A lone histidine sits in a loop beside a helical surface rich in leucines, with an arginine and a lysine along one helix. This is the site on our target, an anti-sigma factor antagonist from Bacteroidota, and the binder is a nanobody.

Target sequence: MINTEKRGRIEIVSLTESKLNALTAETFREEVTLLFSENNSRVIINLTGVDYIDSTGFGALLSLLRVAKNNYGMLKLCSPEEPVKKIFSTLHLDSIFEIYSNLDECLKSFS

Starting nanobody: QVQLQESGGGLVQPGGSLRLSCAASGTIGEDNWMGWYRQAPGKERELVASIVPGIGTNYAESVEGRFTISRDNVKNTLYLQMNSLKPEDTAMYYCRDFNRDSWGQGTQVTVSS

The predicted pose of the binder on its target:
């Protein structure tokens, strides 16, 4: 469901699917949750190539944000495609998540 | 399948207050993402307020400072406290459970002199 890459202390997550919906959201949530098994984990979800997220997909992202907070970790998002970016704004989620235009900007935010 | 039922709407004068309720047929889990939408005649439905457990609440700019979203997990109920009501708040108000993508049938709020 996901691919991971580590850069220093930061885990970078990419989706193998282009959609985060009712069919994929629970598996995605379960796999990313494992990255918060230790306290103070730093996780970036790279949304490159994701062209669709529905309410169950956003629910999974919110659940992961709660997991991060409970484990004193950090969850950040980067590279949302234009259709997804509009939905974040429409659902007022751009004020809840830290969202960066690209991975490089997101990585710099941890300095 | 969770069923949502709104209540508490009505006719109120400008400057008045109303509290909307949304009762769920099942338990609203403490992690359920919930919200209130409204739709004025001839306009698209818009998100007014949402509550994300463990994270916080969010409001449309047009209602910030006047409306408060809250939930009572014991009563299985979502609330919208609406203060300092204005004629432009006139709309049908809907409760939504984002996790289940379910909607209530709506309650009418009319603000007029």

Numbering runs sequentially along each chain, not by an antibody scheme. All structures and binding effects here come from computation rather than measurement.

At the start, the nanobody's W33 rests against target F58, L62, L91 and L93, and its framework L47 against target L91 and H92. In CDR2, V52 meets target L62, I55 meets target L65 and R66, and N58 hydrogen-bonds to target S95. CDR3's F98 lies against target S55 and bonds to it through the backbone. Each mutant edits the incumbent, the best nanobody so far, and is compared with it.

Is S to E at position 50 beneficial, detrimental or neutral?

Prediction: Detrimental. This CDR2 serine has no steady target contact, yet the mutant cannot be placed confidently. A longer, charged side chain may fit poorly so near the target's leucines.

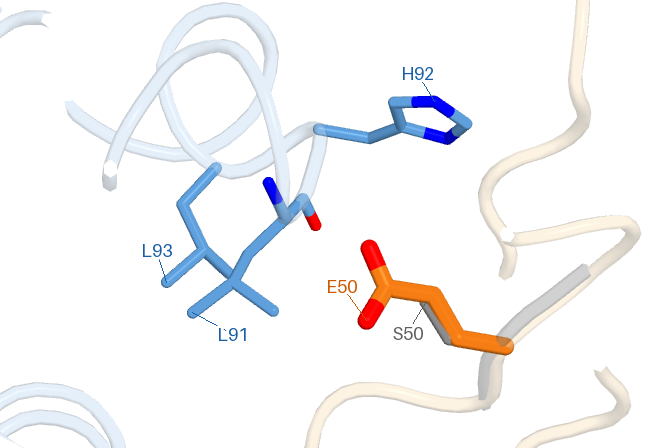
S to E at position 50, overlaid on the earlier pose near target L91, H92 and L93, with the old side chain gray, the new one orange and target residues blue. Dashes in these pictures mark polar contacts in a single prediction; the text follows the consensus of the predictions, so the two can differ.

With G to Q at position 54 and F to Y at position 98, is binding expected to be kept, gained or lost?

Prediction: Likely to lose binding. The nanobody's G54 only grazes target R66, while its F98 engages target S55. No reliable pose emerges, and either lost glycine flexibility or the added hydroxyl could be responsible.

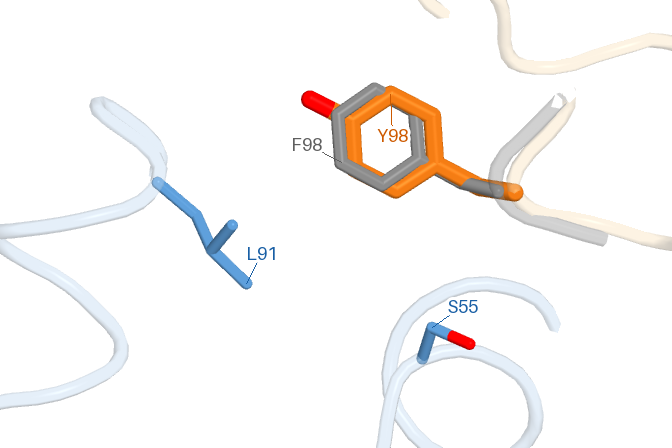
F to Y at position 98, overlaid on the earlier pose beside target S55 and L91.

What word describes the effect of D to E at position 31 with D to V at position 101?

Prediction: Decline. These aspartates, in CDR1 and CDR3, merely brush target R66 and S55, respectively. The mutant's placement is uncertain, and such faint contacts do not explain why.

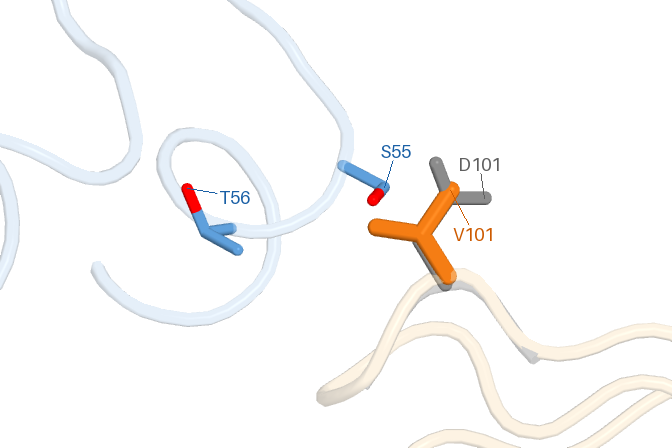
D to V at position 101, overlaid on the earlier pose near target S55 and T56.

Which label suits N to F at position 32: beneficial, detrimental or neutral?

Prediction: Neutral. Neither side chain holds a steady target contact from this CDR1 position, which may be why the swap is tolerated. The nanobody's F98 stops packing against target S55, and the incumbent stays.

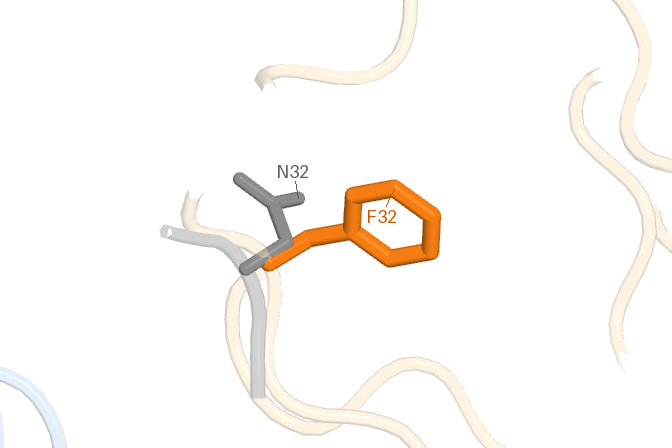
N to F at position 32, with no target residue close enough to be drawn.

Should I to M at position 55 with Y to H at position 59 keep, gain or lose binding?

Prediction: Likely to lose it. The nanobody's I55 lies against target L65 and R66, and its Y59 skims target H92. The mutant has no dependable pose. Flexible methionine may fill the space less well than branched isoleucine, though the histidine could also matter.

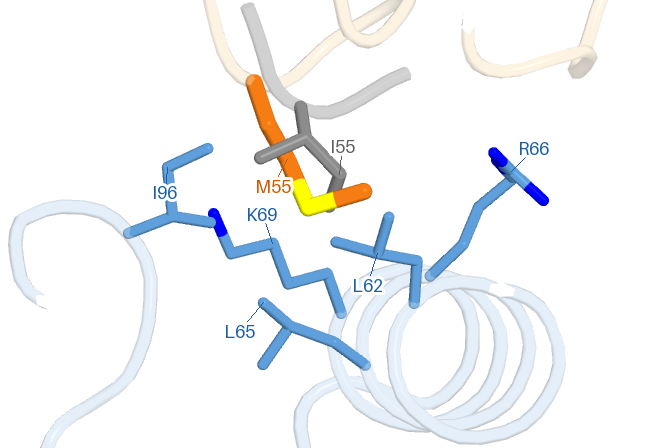
I to M at position 55, with target L62, L65, R66, K69 and I96.

What follows from W to F at position 33 with I to F at position 55?

Prediction: Decline. Both original residues cover hydrophobic target surface, and without them the pose is uncertain. Phenylalanine is smaller than tryptophan and bulkier than isoleucine, so either edit could spoil the fit.

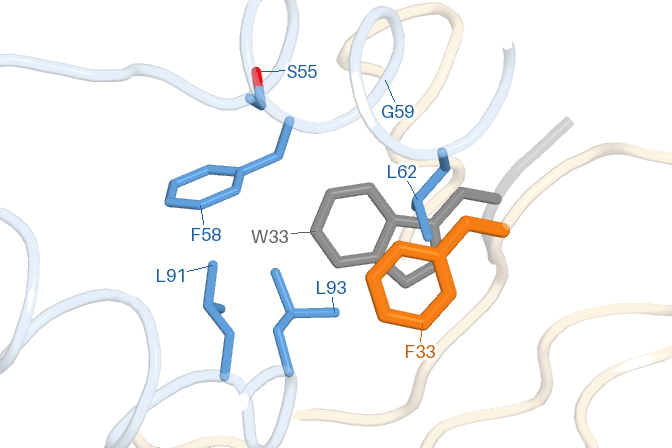
W to F at position 33, among target S55, F58, G59, L62, L91 and L93.

Would you call P to A at position 53 beneficial, detrimental or neutral?

Prediction: Beneficial. The CDR2 proline hardly reaches target R66, whereas alanine makes a backbone hydrogen bond to it. Removing the rigid ring plausibly lets the loop settle against the arginine. Although the nanobody's F98 loses its packing against target S55, this mutant becomes the incumbent.

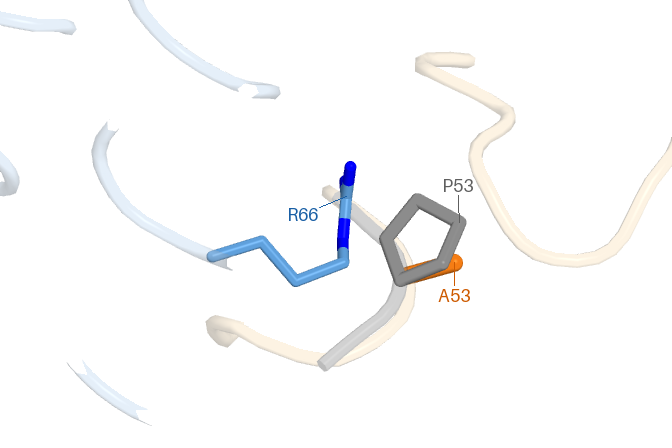
P to A at position 53, beside target R66.

Do you expect D to N at position 31 with F to W at position 98 to keep, gain or lose binding?

Prediction: Likely to lose a great deal. In the incumbent, D31 has a backbone hydrogen bond to target R66, and F98 leans on target L91. The mutant finds no convincing pose. The larger ring may crowd the interface, and the lost charge near the arginine may contribute.

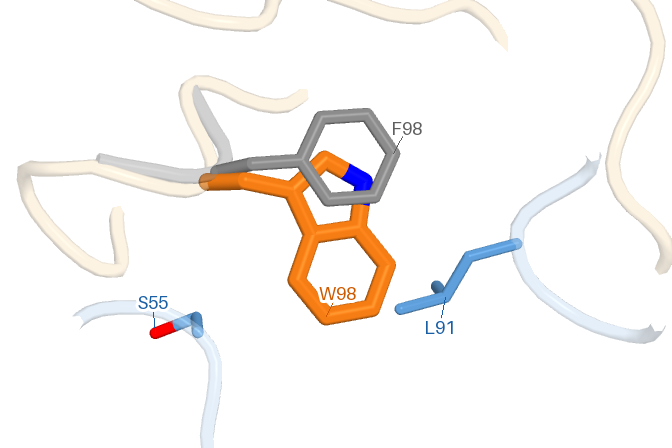
F to W at position 98, overlaid on the earlier pose with target S55 and L91.

How would you sum up D to W at position 31 with N to T at position 58?

Prediction: Improvement, and a large one. The nanobody's W31 gives up the bond to target R66 and has no steady contact. Its T58 packs against target H92 and I96 as asparagine did, but hydrogen-bonds to H92 instead of S95. Its I55 also reaches target I96. The contacts point toward the compact threonine, although neither edit is tested alone. Both pass into the new incumbent.

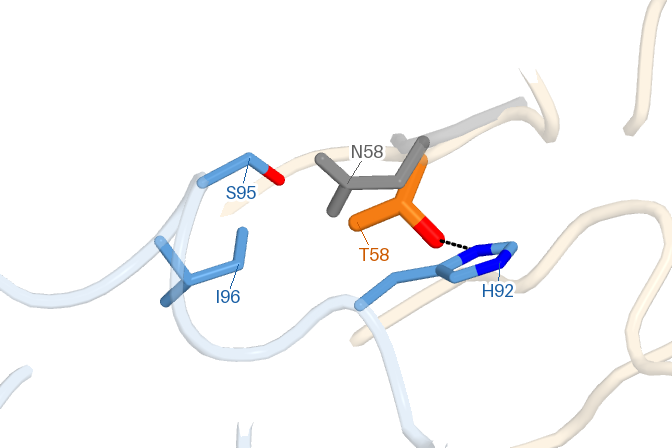
N to T at position 58, with target H92, S95 and I96.

Is G to L at position 54 with F to Y at position 98 beneficial, detrimental or neutral?

Prediction: Strongly detrimental. The incumbent's G54 and F98 make backbone hydrogen bonds to target K69 and S55, respectively, and the mutant cannot be positioned reliably. As in the earlier mutant at these positions, replacing glycine and adding a hydroxyl come together, so their effects cannot be separated.

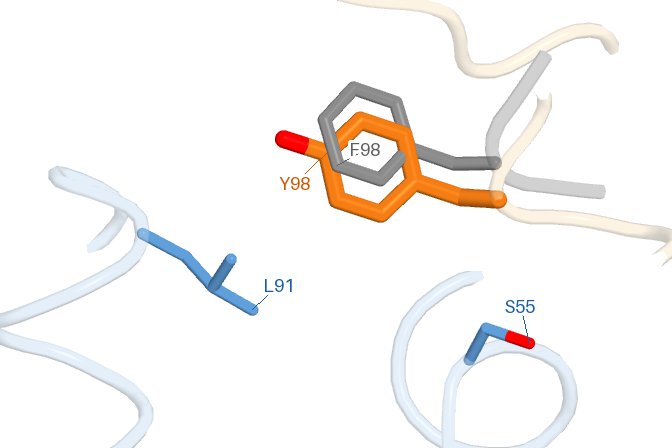
F to Y at position 98, near target S55 and L91.

Will W to D at position 31 with N to F at position 32 keep, gain or lose binding?

Prediction: Likely to gain binding. Neither old residue has a steady contact. Now both make backbone hydrogen bonds to target R66, and the restored aspartate packs against it, perhaps helped by opposite charges. The nanobody's L47 adds a backbone bond to target H92, while its I55 leaves target I96. The phenylalanine edit was neutral alone in the starting design, so any benefit from it may depend on its neighbors. Both edits join the incumbent.

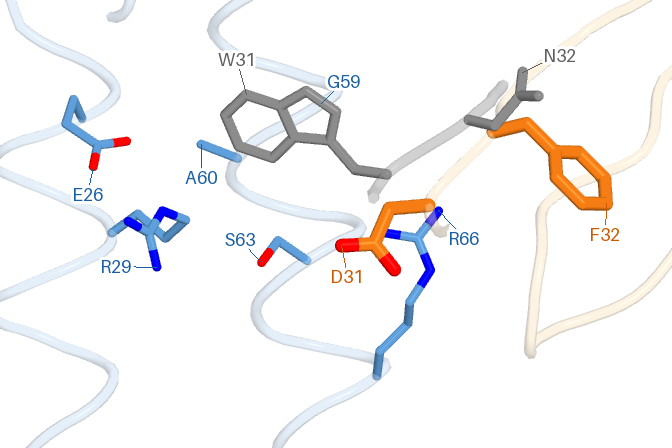
W to D at position 31 and N to F at position 32, with target residues including G59, S63 and R66.

What verdict fits W to H at position 33 with A to W at position 53?

Prediction: Decline, a steep one. The incumbent's W33 spans target S55, F58, G59, L62, L91 and L93, and its A53 bonds to target R66. No trustworthy pose remains. Histidine probably covers too little hydrophobic surface, and tryptophan may overcrowd CDR2.

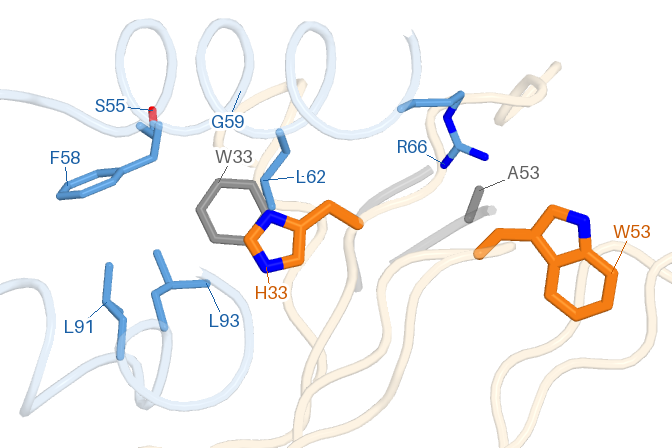
W to H at position 33 and A to W at position 53, with target residues including F58, L62, R66 and L91.

How would you label W to Y at position 33 with D to E at position 101: beneficial, detrimental or neutral?

Prediction: Strongly detrimental. Of tryptophan's target partners, tyrosine keeps only L62. The nanobody also loses L47's bond to target H92 and F98's packing on target L91. Its E101 turns a faint contact with target S55 into a hydrogen bond, and its I55 regains target I96, but these gains apparently cannot replace the broad ring.

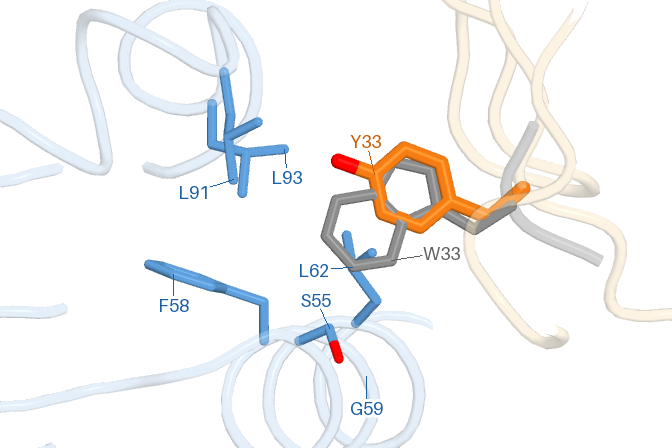
W to Y at position 33, among target S55, F58, G59, L62, L91 and L93.

Is A to I at position 53 expected to keep, gain or lose binding?

Prediction: Likely to lose binding. Isoleucine preserves the backbone bond to target R66, but the nanobody's D31 loses both its bond and its packing there. The branched side chain seems to disturb how the two loops share the arginine.

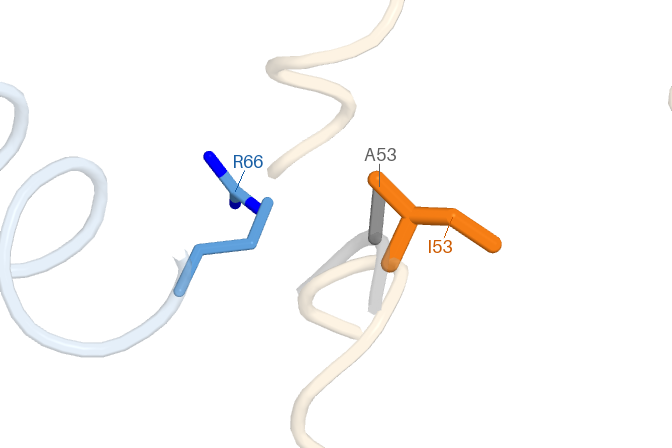
A to I at position 53, beside target R66.

What does W to K at position 33 bring?

Prediction: Decline, and a severe one. Tryptophan's wide contact with the target gives way to an uncertain pose. This edit comes alone, so the loss belongs to position 33, where a slender, charged lysine presumably suits the hydrophobic patch poorly.

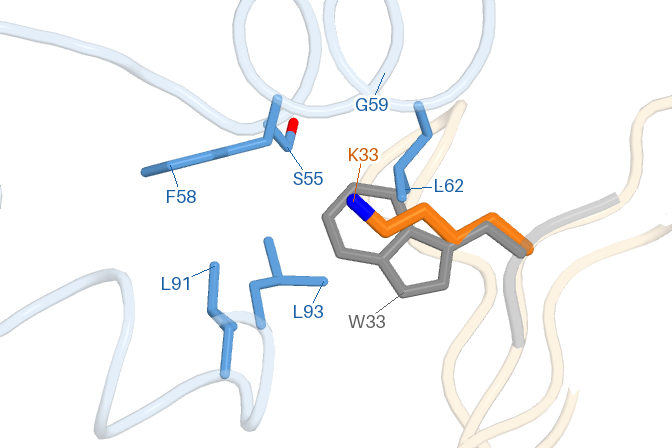
W to K at position 33, overlaid on the earlier pose with target residues including F58, L62, L91 and L93.

Is T to E at position 58 with Y to Q at position 59 beneficial, detrimental or neutral?

Prediction: Strongly detrimental. Glutamate still touches target I96, but abandons threonine's bond and packing with target H92 and bonds to target S95. Glutamine, like tyrosine, only grazes that histidine. The nanobody's L47 also loses its bond to target H92, and its I55 leaves target L62. A weakened hold on the histidine is a plausible cause, though the edits are not separated.

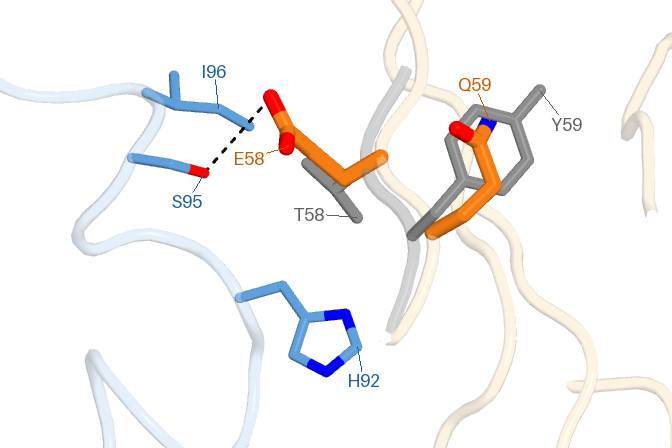
T to E at position 58 and Y to Q at position 59, with target H92, S95 and I96.

The best design carries N to F at position 32, P to A at position 53 and N to T at position 58. It is predicted to bind far better than the start, with a confidently modelled interface.

Final nanobody: QVQLQESGGGLVQPGGSLRLSCAASGTIGEDFWMGWYRQAPGKERELVASIVAGIGTTYAESVEGRFTISRDNVKNTLYLQMNSLKPEDTAMYYCRDFNRDSWGQGTQVTVSS

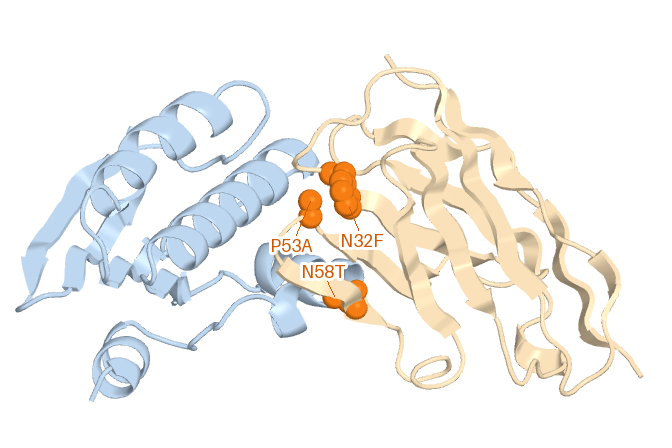
The final complex, with the target pale blue, the binder pale orange and side chains that differ from the start as orange spheres.

For this target, the predictions favor tryptophan at nanobody position 33, covering target F58, L62, L91 and L93. Around it they retain hydrophobic side chains: L47 and F98 against target L91, and V52 and I55 against target L62. Target R66 is best met by backbone hydrogen bonds from nanobody D31, F32 and a small alanine at 53. Target H92 pairs with a short, hydrogen-bonding threonine at nanobody position 58 and with the backbone of L47.

Among single edits to the nanobody, the predictions disfavor glutamate at 50, lysine at 33 and isoleucine at 53. Less certainly, because the evidence comes from paired edits, they argue against smaller rings at 33, larger rings at 98, glutamate at 58, and replacing G54 or I55.